Side-chain changes in an antibody Fv against a DUF3168 domain-containing protein

The target was a DUF3168 domain-containing protein from Actinomycetes: MPVLAAWPPAARIVGAVVDDVGTVVGETGTDLLVLLQGGQRVIRVRRIGGTDDRVTDIARIDVRVYAVDLSNAEVGSESVRQCLLSGPVATAHGVLDRAETEVGPQEVPSPDPENYRVVSATYRVSVRRR

The starting Fv, numbered sequentially along its heavy (H:) and light (L:) chains, was: VH: QVQLQESGPGLVKPSETLSLTCTVSGFSISHHNLHWVRQAPGKGLEWLGVINPTEKTYYNTPFTSRLTISVDTSKNQFSLKLSSVTAADTAVYYCARDKSLYFDHWGQGTLVTVSS VL: EIVLTQSPDFQSVTPKEKVTITCRASQSVGGYLHWYQQKPDQSPKLLIKHISELQSGIPSRFSGSGSGTDFTLTINSLEAEDAATYYCQQLNKGSYTFGQGTKLEIK

This is the structural model for those sequences.
Amino acid sequence: MPVLAAWPPAARIVGAVVDDVGTVVGETGTDLLVLLQGGQRVIRVRRIGGTDDRVTDIARIDVRVYAVDLSNAEVGSESVRQCLLSGPVATAHGVLDRAETEVGPQEVPSPDPENYRVVSATYRVSVRRR
Amino acid sequence: QVQLQESGPGLVKPSETLSLTCTVSGFSISHHNLHWVRQAPGKGLEWLGVINPTEKTYYNTPFTSRLTISVDTSKNQFSLKLSSVTAADTAVYYCARDKSLYFDHWGQGTLVTVSS
Amino acid sequence: EIVLTQSPDFQSVTPKEKVTITCRASQSVGGYLHWYQQKPDQSPKLLIKHISELQSGIPSRFSGSGSGTDFTLTINSLEAEDAATYYCQQLNKGSYTFGQGTKLEIK
Repeated sequence: MPVLAAWPPAARIVGAVVDDVGTVVGETGTDLLVLLQGGQRVIRVRRIGGTDDRVTDIARIDVRVYAVDLSNAEVGSESVRQCLLSGPVATAHGVLDRAETEVGPQEVPSPDPENYRVVSATYRVSVRRR
Repeated sequence: QVQLQESGPGLVKPSETLSLTCTVSGFSISHHNLHWVRQAPGKGLEWLGVINPTEKTYYNTPFTSRLTISVDTSKNQFSLKLSSVTAADTAVYYCARDKSLYFDHWGQGTLVTVSS
Repeated sequence: EIVLTQSPDFQSVTPKEKVTITCRASQSVGGYLHWYQQKPDQSPKLLIKHISELQSGIPSRFSGSGSGTDFTLTINSLEAEDAATYYCQQLNKGSYTFGQGTKLEIK
């Protein structure tokens, strides 16, 4: 039996877990300002690294919350954190087994600070093979 | 299991204030923008305004002087007050949840009649 | 402000027919145009989001298309339960607007 099945995509699982907090978007093709001007929070989820123990994929995930004002971005980022820390969650893309905060929510530089603010946090996320 | 439900008086006198409450369940009120929309009898849908999770509000232009939307997170409720009503304000009033700039869940609606 | 104008205002249709409803915006609206169905004495129900994305639980006979200022809702094989009023909706600079509605009746 030569090849093990791939782990489910951790970033998609995280996106599904936090989908209620704001609009989860990919990196391109998204009208960020339109969503933000409509009062939405926007959430970008990126895998930025990780490791494994051969059974569990242990992903480092960057979650960025965008909002017109910093207070809304901060509330959103903390809501993301609590959604992820609240234990195992099944999603259409797989199961989030566990998440730990690596770097807590903090404001990061915005490319367009007059129009929106950005709060980032980093998580260590565990996913098992299906 | 996401639910929104409007409540309030069905009859309001002219010049008084129309006051409605929407009670929500099945989601966190701090995660969504929440809207009021109305529909006069036999007419189309009219957006009134929105409140976001930090209690910032945006109102449709004709209502900016008369409309107040507020939230009470401890009760999972948000409210509408429309002052100085006339017969033109007779409508079914809906509360609705915003998801990515569309309304994915609506309340059942409540008819408010403005009459002497 | 963007005005959404639907055509027709009213249409009487036969089951199994293909039905097309149009929504024309006074200015370009991008990808944030959505369609709702409202049956008599009921609240509106989301059918299609972002021009063409079908909402979960909506039958595949419904489809949406369009770009810029011109958008279309299509019902490929009309069923009796589709008798309703249909609304398009857009967002521009924090202001939500609806079309005036298109009422479909089944013969």

All structures and binding effects described here were computed, not measured.

1. The first change was H: proline 53 to isoleucine, in CDR-H2, where the proline rested against target Arg41. All told, the variant was predicted to bind more strongly, and it became the incumbent. H:Ile53 kept the Arg41 contact and also reached target Asn72. Nearby, H:His31 traded its hydrogen bond to target Asp20 for one to Arg41 and H:Asn33 bonded to the backbone of target Gly38, while H:Ser30 lost its backbone bond to Arg41 and H:His32 its packing against Asp20. The branched side chain probably covered more surface than the compact proline ring.

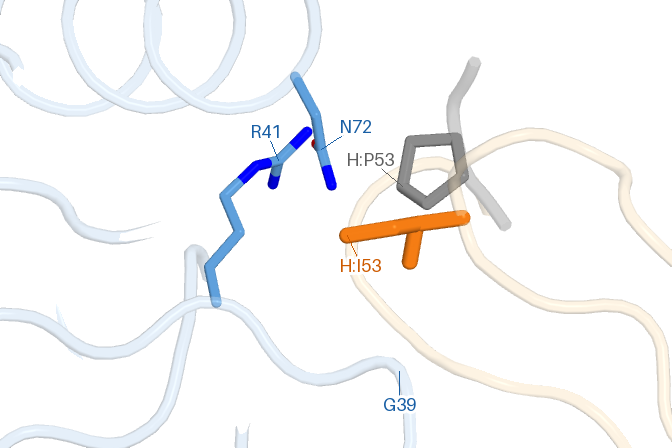
H: proline 53 to isoleucine, with the old side chain in gray, the new one in orange, and target Gly39, Arg41 and Asn72 in blue. Each close-up shows one of several predicted models, with close polar atoms joined by dashes; some don't hold up in repeat predictions, and the text doesn't count them.

2. This trial combined H: threonine 54 to leucine with H: leucine 101 to phenylalanine. The threonine touched target Asn72, and the leucine, in CDR-H3, sat among target Val34, Leu35, Gly38 and Gln40. In the model, the pair rendered the binder far less sticky, and the incumbent stayed. No reliable placement on the target emerged, so there were no new contacts to read. A rigid ring may have fitted poorly where leucine had nestled, though either change could have been responsible.

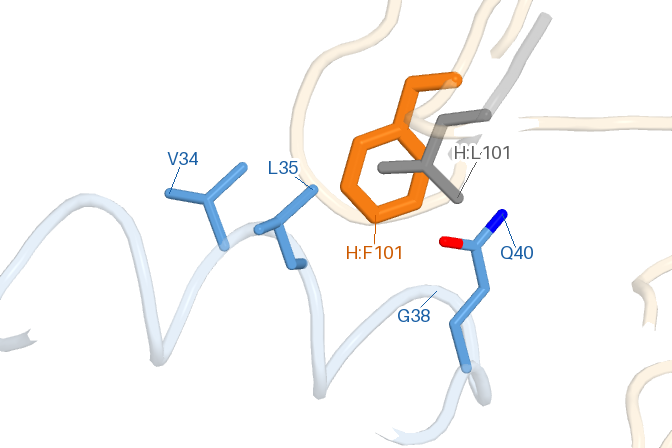
H: leucine 101 to phenylalanine, beside target Val34, Leu35, Gly38 and Gln40.

3. Next came H: histidine 32 to phenylalanine and L: glycine 31 to lysine. The histidine, in CDR-H1, hydrogen-bonded to the backbone and side chain of target Asp20, while the glycine, in CDR-L1, had no consistent contact. Predicted binding went up, and both changes entered the incumbent. H:Phe32 lay against Asp20 without those hydrogen bonds, L:Lys31 found no lasting partner, and L:Tyr32 lost contact with target Leu35. Aromatic packing may have been worth more than the polar bonds it replaced, but neither change was tested alone.

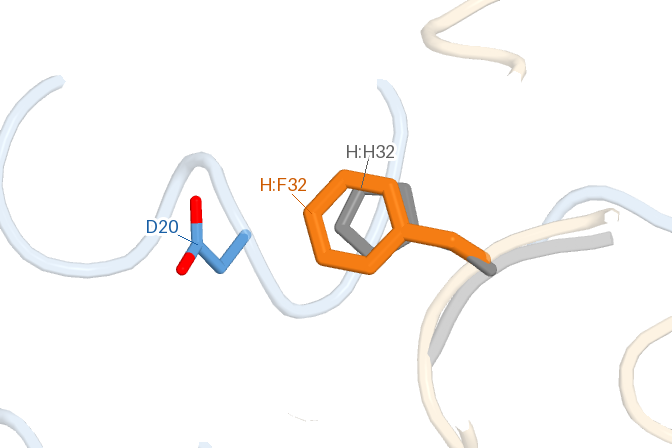
H: histidine 32 to phenylalanine, next to target Asp20.

4. H: histidine 31 to tryptophan was paired with L: lysine 31 to asparagine. The histidine leaned on target Val21 and hydrogen-bonded to target Arg41, whereas the lysine had no regular partner. Overall, this variant was predicted to bind far more weakly, and it was dropped. Its position on the target was too uncertain to assign contacts. One plausible cause was that the bulky indole could not reproduce the histidine's bond to Arg41, although the light-chain change may have contributed.

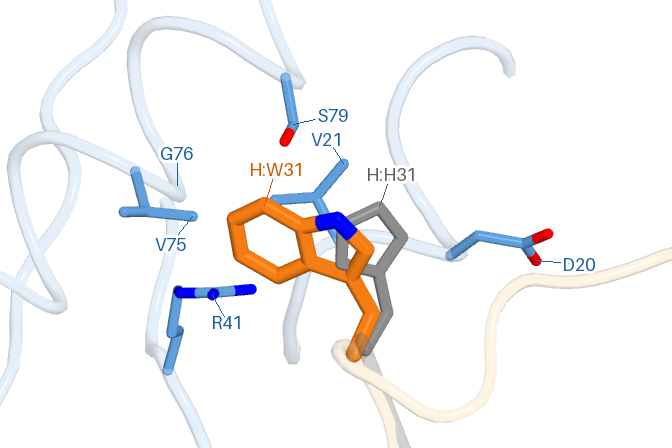
H: histidine 31 to tryptophan, overlaid on the incumbent's pose near target Asp20, Val21, Arg41 and Ser79.

5. The changes here were H: phenylalanine 32 to arginine and H: leucine 101 to tryptophan. The phenylalanine lay against target Asp20, and the leucine against target Val34, Leu35, Gly38 and Gln40. Together they made the modelled binder much less sticky, leaving the incumbent in place. The prediction did not settle on a trustworthy complex. Arginine might in principle have paired with Asp20, but any such benefit was apparently outweighed, perhaps by the loss of the ring at H:32 or by crowding at H:101.

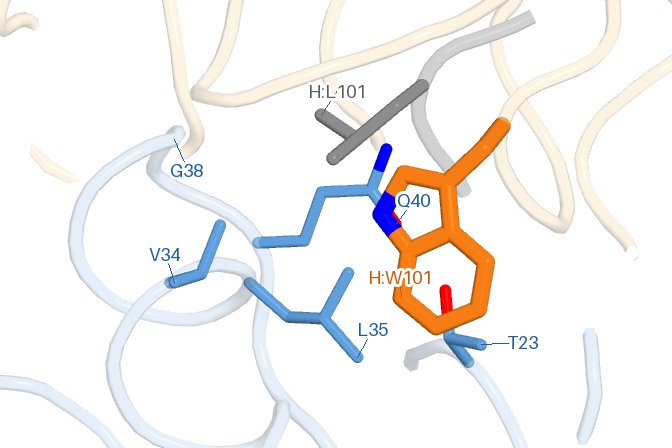
H: leucine 101 to tryptophan, with target Thr23, Val34, Leu35, Gly38 and Gln40.

6. H: histidine 31 to tyrosine was tried with H: leucine 101 to tryptophan. The histidine engaged target Val21 and Arg41, and the leucine covered the target patch around Val34 and Leu35. What happened to computed binding was that it fell sharply, so neither change was kept. Again there was no dependable bound structure. Every aromatic replacement of H:Leu101 had fared badly, which suggested limited room at the end of that target helix, though each had come with a second change.

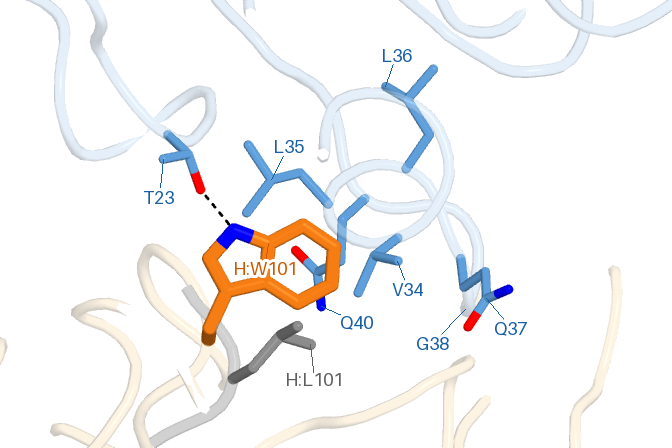
H: leucine 101 to tryptophan, shown with target Thr23, Val34 through Gly38, and Gln40.

7. H: histidine 31 to asparagine was made alone, replacing the ring that touched target Val21 and bonded to target Arg41. On balance, the variant was predicted to bind about as well as the incumbent, which was retained. H:Asn31 preserved the Arg41 hydrogen bond but gave up Val21. Elsewhere, L:Tyr32 regained target Leu35 and H:Ile53 lost a contact with target Gly39. A compact hydrogen-bond acceptor facing the arginine seemed to be enough at this position.

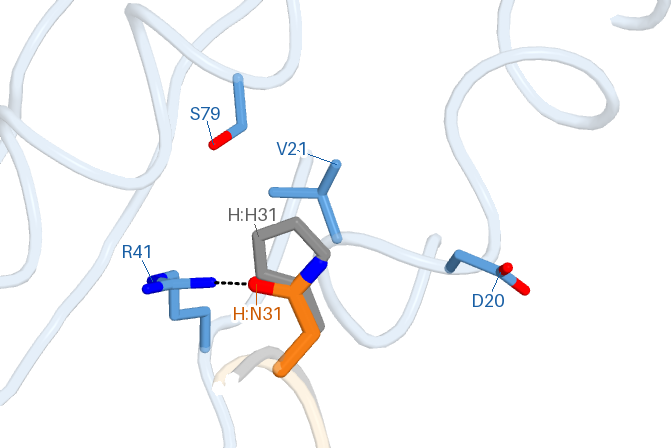
H: histidine 31 to asparagine, among target Asp20, Val21, Arg41 and Ser79.

8. H: tyrosine 58 to arginine altered a CDR-H2 residue that made no persistent contact with the target. In this trial, the change rendered the binder less sticky by prediction, and it was not carried forward. The arginine made no persistent contact either, so the contacts did not explain the loss.

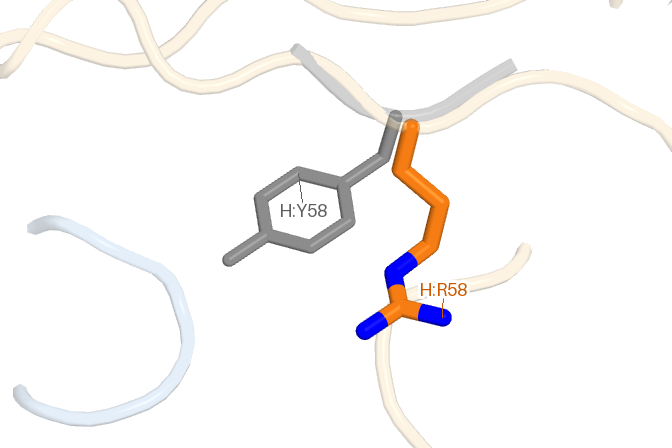
H: tyrosine 58 to arginine, with no target residue near enough to be drawn.

9. Two neighbours changed together, H: isoleucine 53 to arginine and H: threonine 54 to arginine. In the incumbent, the isoleucine lay across target Gly39, Arg41 and Asn72, and the threonine just grazed Asn72. Predicted binding dropped steeply, and the incumbent stood. The variant could not be placed with any certainty. Two long, positive side chains beside target Arg41 could well have brought both charge repulsion and crowding.

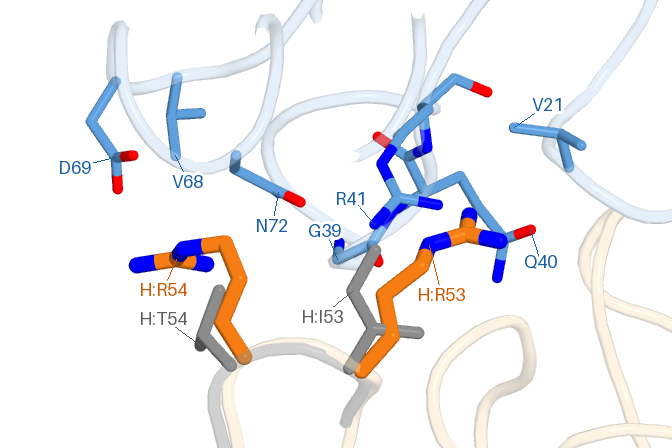
H: isoleucine 53 to arginine and H: threonine 54 to arginine, overlaid on the incumbent's pose near target Gly39, Arg41, Asp69 and Asn72.

10. This trial joined H: serine 30 to histidine with L: tyrosine 32 to isoleucine. The serine brushed target Arg41, and the tyrosine rested on target Val34. All told, the variant was expected to bind much the same, and the incumbent was unchanged. H:His30 still only brushed Arg41, and L:Ile32 kept the Val34 contact, suggesting that another hydrophobic side chain could serve there. H:Lys99 gained a salt bridge to target Glu27, L:His50 a hydrogen bond to target Thr28, and H:Thr54 closer contact with target Asn72, while H:Ile53 lost target Gly39. The added contacts thus brought no clear predicted benefit.

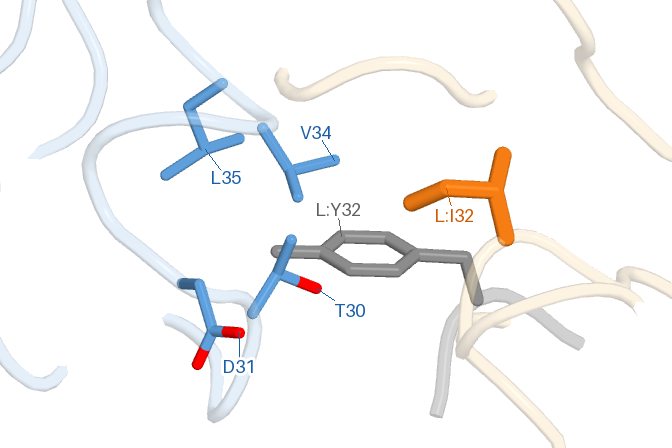
L: tyrosine 32 to isoleucine, beside target Thr30, Asp31, Val34 and Leu35.

11. L: tyrosine 32 to arginine replaced the same ring on target Val34, this time as a lone change. It left the modelled binder less sticky, so the tyrosine stayed. The arginine only skimmed target Asp31 and Val34, forming no salt bridge, and H:Ser100 lost its backbone hydrogen bond to target Gln40. Taken with the isoleucine variant, this implied that hydrophobic cover for Val34 mattered more than a positive charge near Asp31.

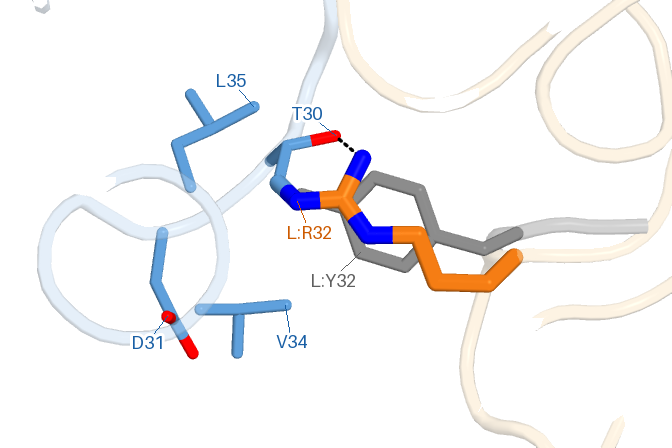
L: tyrosine 32 to arginine, beside target Thr30, Asp31, Val34 and Leu35.

12. In CDR-H2, H: asparagine 52 to tyrosine came with H: glutamate 55 to glycine. The asparagine made only glancing contact with target Gly39, and the glutamate had no stable partner on the target. What happened to predicted binding was that it rose greatly, and this variant became the incumbent. H:Tyr52 lay over target Gly38 and Gly39, while H:Ile53 gave up Gly39. Glycines leave the backbone exposed, which probably suited a flat ring. Removing the glutamate's charge or loosening the loop may also have helped, so the credit belonged to the pair.

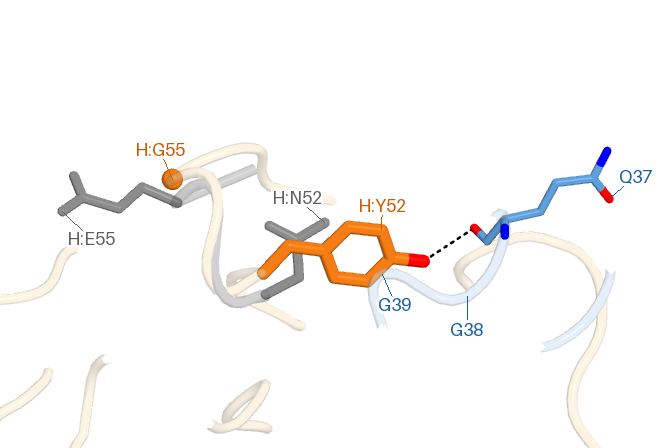
H: asparagine 52 to tyrosine and H: glutamate 55 to glycine, with target Gln37, Gly38 and Gly39.

13. H: serine 30 to glutamate was combined with H: histidine 31 to tryptophan. The serine lightly touched target Arg41, while the histidine bonded to that arginine and now lay against target Asp20 and Val21. Taken together, the changes gave far weaker computed binding and were discarded. H:Glu30 formed no salt bridge with Arg41. H:Trp31 spread over target Asp20, Val21, Ser79 and Cys83 but lacked the Arg41 bond. H:Ile53 also lost target Asn72, though H:Asn33 gained a bond to the backbone of target Gly39. The wider packing may have been a poor trade for the arginine hydrogen bond, with the glutamate's share unknown.

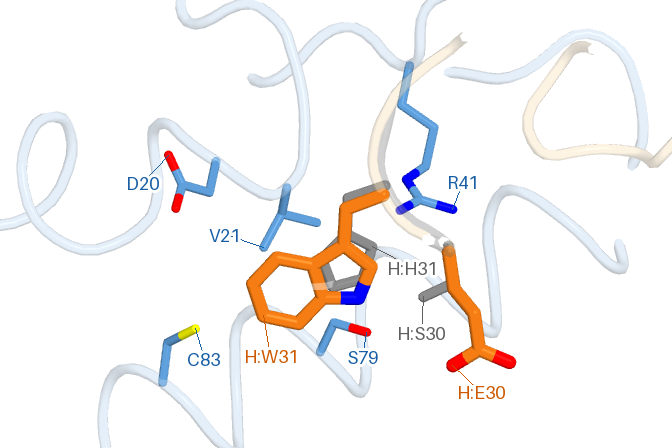
H: histidine 31 to tryptophan and H: serine 30 to glutamate, with target Asp20, Val21, Arg41, Ser79 and Cys83.

14. H: asparagine 33 to glutamine lengthened a CDR-H1 side chain that hydrogen-bonded to the backbone of target Gly38 and touched target Gly39. In the prediction, this rendered the binder far less sticky, and the asparagine was kept. Glutamine made the same contacts, so they did not account for the result. Fitting an extra methylene into the same gap may have introduced strain.

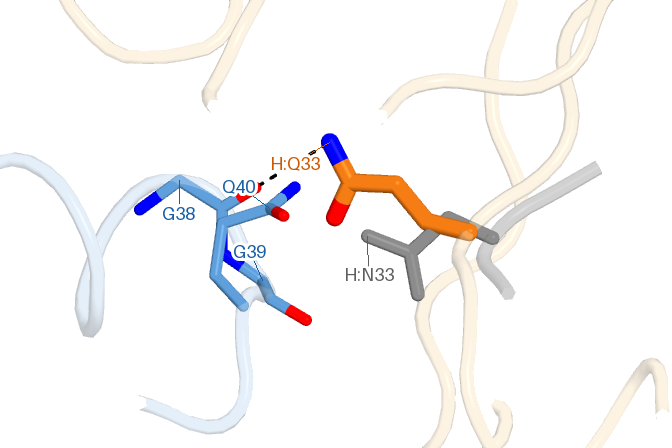
H: asparagine 33 to glutamine, next to target Gly38, Gly39 and Gln40.

15. H: histidine 31 to arginine replaced the residue that sat against target Asp20 and Val21 and bonded to target Arg41. Modelled binding went down by a wide margin, and the incumbent held. No credible bound arrangement was found. Arginine is long, positive and a hydrogen-bond donor, so it was probably a poor partner for Arg41, unlike the smaller histidine and asparagine, which can accept a bond.

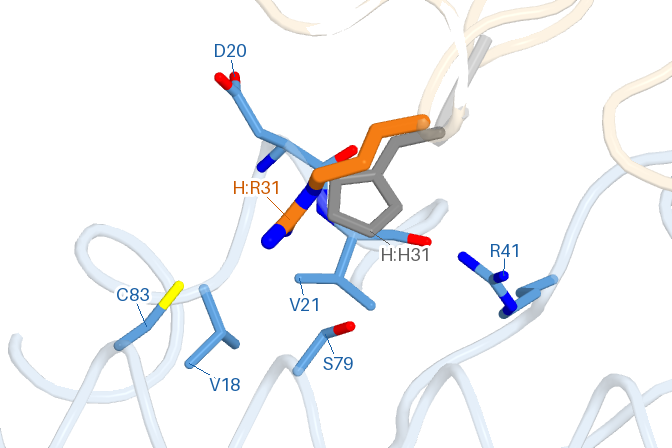
H: histidine 31 to arginine, overlaid on the incumbent's pose near target Asp20, Val21, Arg41 and Ser79.

16. H: phenylalanine 27 to methionine accompanied H: phenylalanine 32 to isoleucine, both in CDR-H1. The first ring scarcely reached target Asp20, and the second lay against it. In sum, the variant was predicted to bind more weakly and was not adopted. H:Met27 settled against Asp20 and H:Arg97 formed a salt bridge to it, but H:Ile32 had no lasting contact and H:His31 lost its hold on Asp20. H:Asn33 also shifted its hydrogen bond from the backbone of target Gly38 to that of Gly39. Isoleucine may have lacked the ring's reach, although the two changes were not separated.

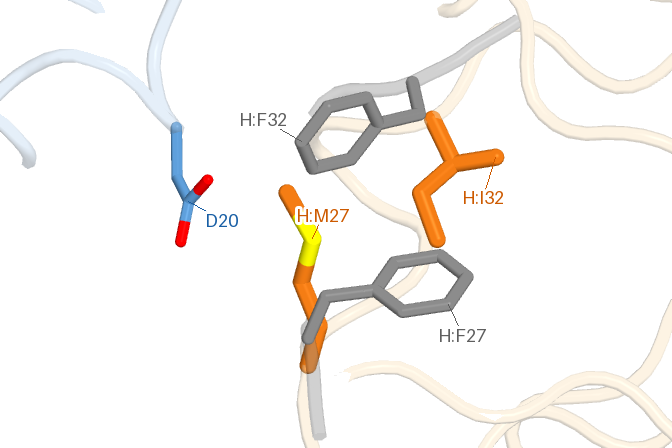
H: phenylalanine 27 to methionine and H: phenylalanine 32 to isoleucine, around target Asp20.

The best design overall was the incumbent from trial 12, which differed from the start by H:Phe32, H:Tyr52, H:Ile53, H:Gly55 and L:Lys31. It was predicted to bind far better than the starting Fv, and its interface was modelled with confidence.

Its sequence was: VH: QVQLQESGPGLVKPSETLSLTCTVSGFSISHFNLHWVRQAPGKGLEWLGVIYITGKTYYNTPFTSRLTISVDTSKNQFSLKLSSVTAADTAVYYCARDKSLYFDHWGQGTLVTVSS VL: EIVLTQSPDFQSVTPKEKVTITCRASQSVGKYLHWYQQKPDQSPKLLIKHISELQSGIPSRFSGSGSGTDFTLTINSLEAEDAATYYCQQLNKGSYTFGQGTKLEIK

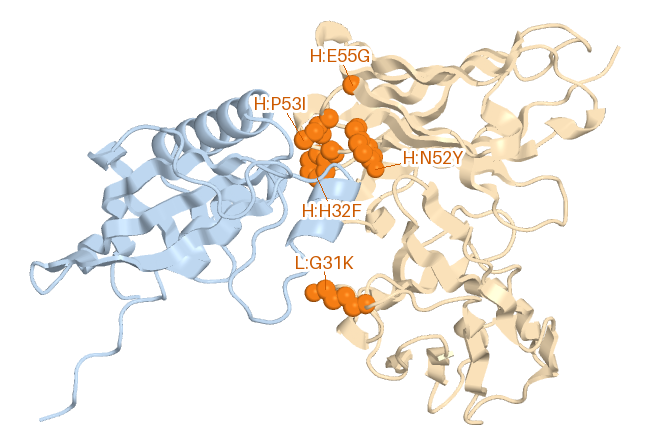
The whole final complex, with the target in pale blue, the binder in pale orange, and side chains that differ from the start as orange spheres.

For this target, the predictions favored close packing around its Gly38 to Arg41 stretch: an aromatic ring at H:52 over the glycines, a short amide at H:33 bonding to the backbone, and a branched hydrophobe at H:53 against Arg41 and Asn72. They also favored a compact acceptor such as histidine or asparagine at H:31 for target Arg41, and phenylalanine at H:32 against target Asp20. The support for H:Tyr52 and H:Phe32 came only from paired changes. At the target's Val34 helix, the preferred designs had leucine at H:101 and a hydrophobic surface, tyrosine or isoleucine, at L:32. H:Asp98, H:Lys99 and H:Ser100 supplied polar contacts to target Asp19, Gly22, Thr23 and Gln40, but were never varied.

The predictions disfavored large side chains at H:31, glutamine at H:33 and, on paired evidence only, aromatics at H:101. Every variant that introduced an arginine also lost predicted binding, even with a target aspartate nearby, so fit appeared to be a better guide here than the prospect of a new salt bridge.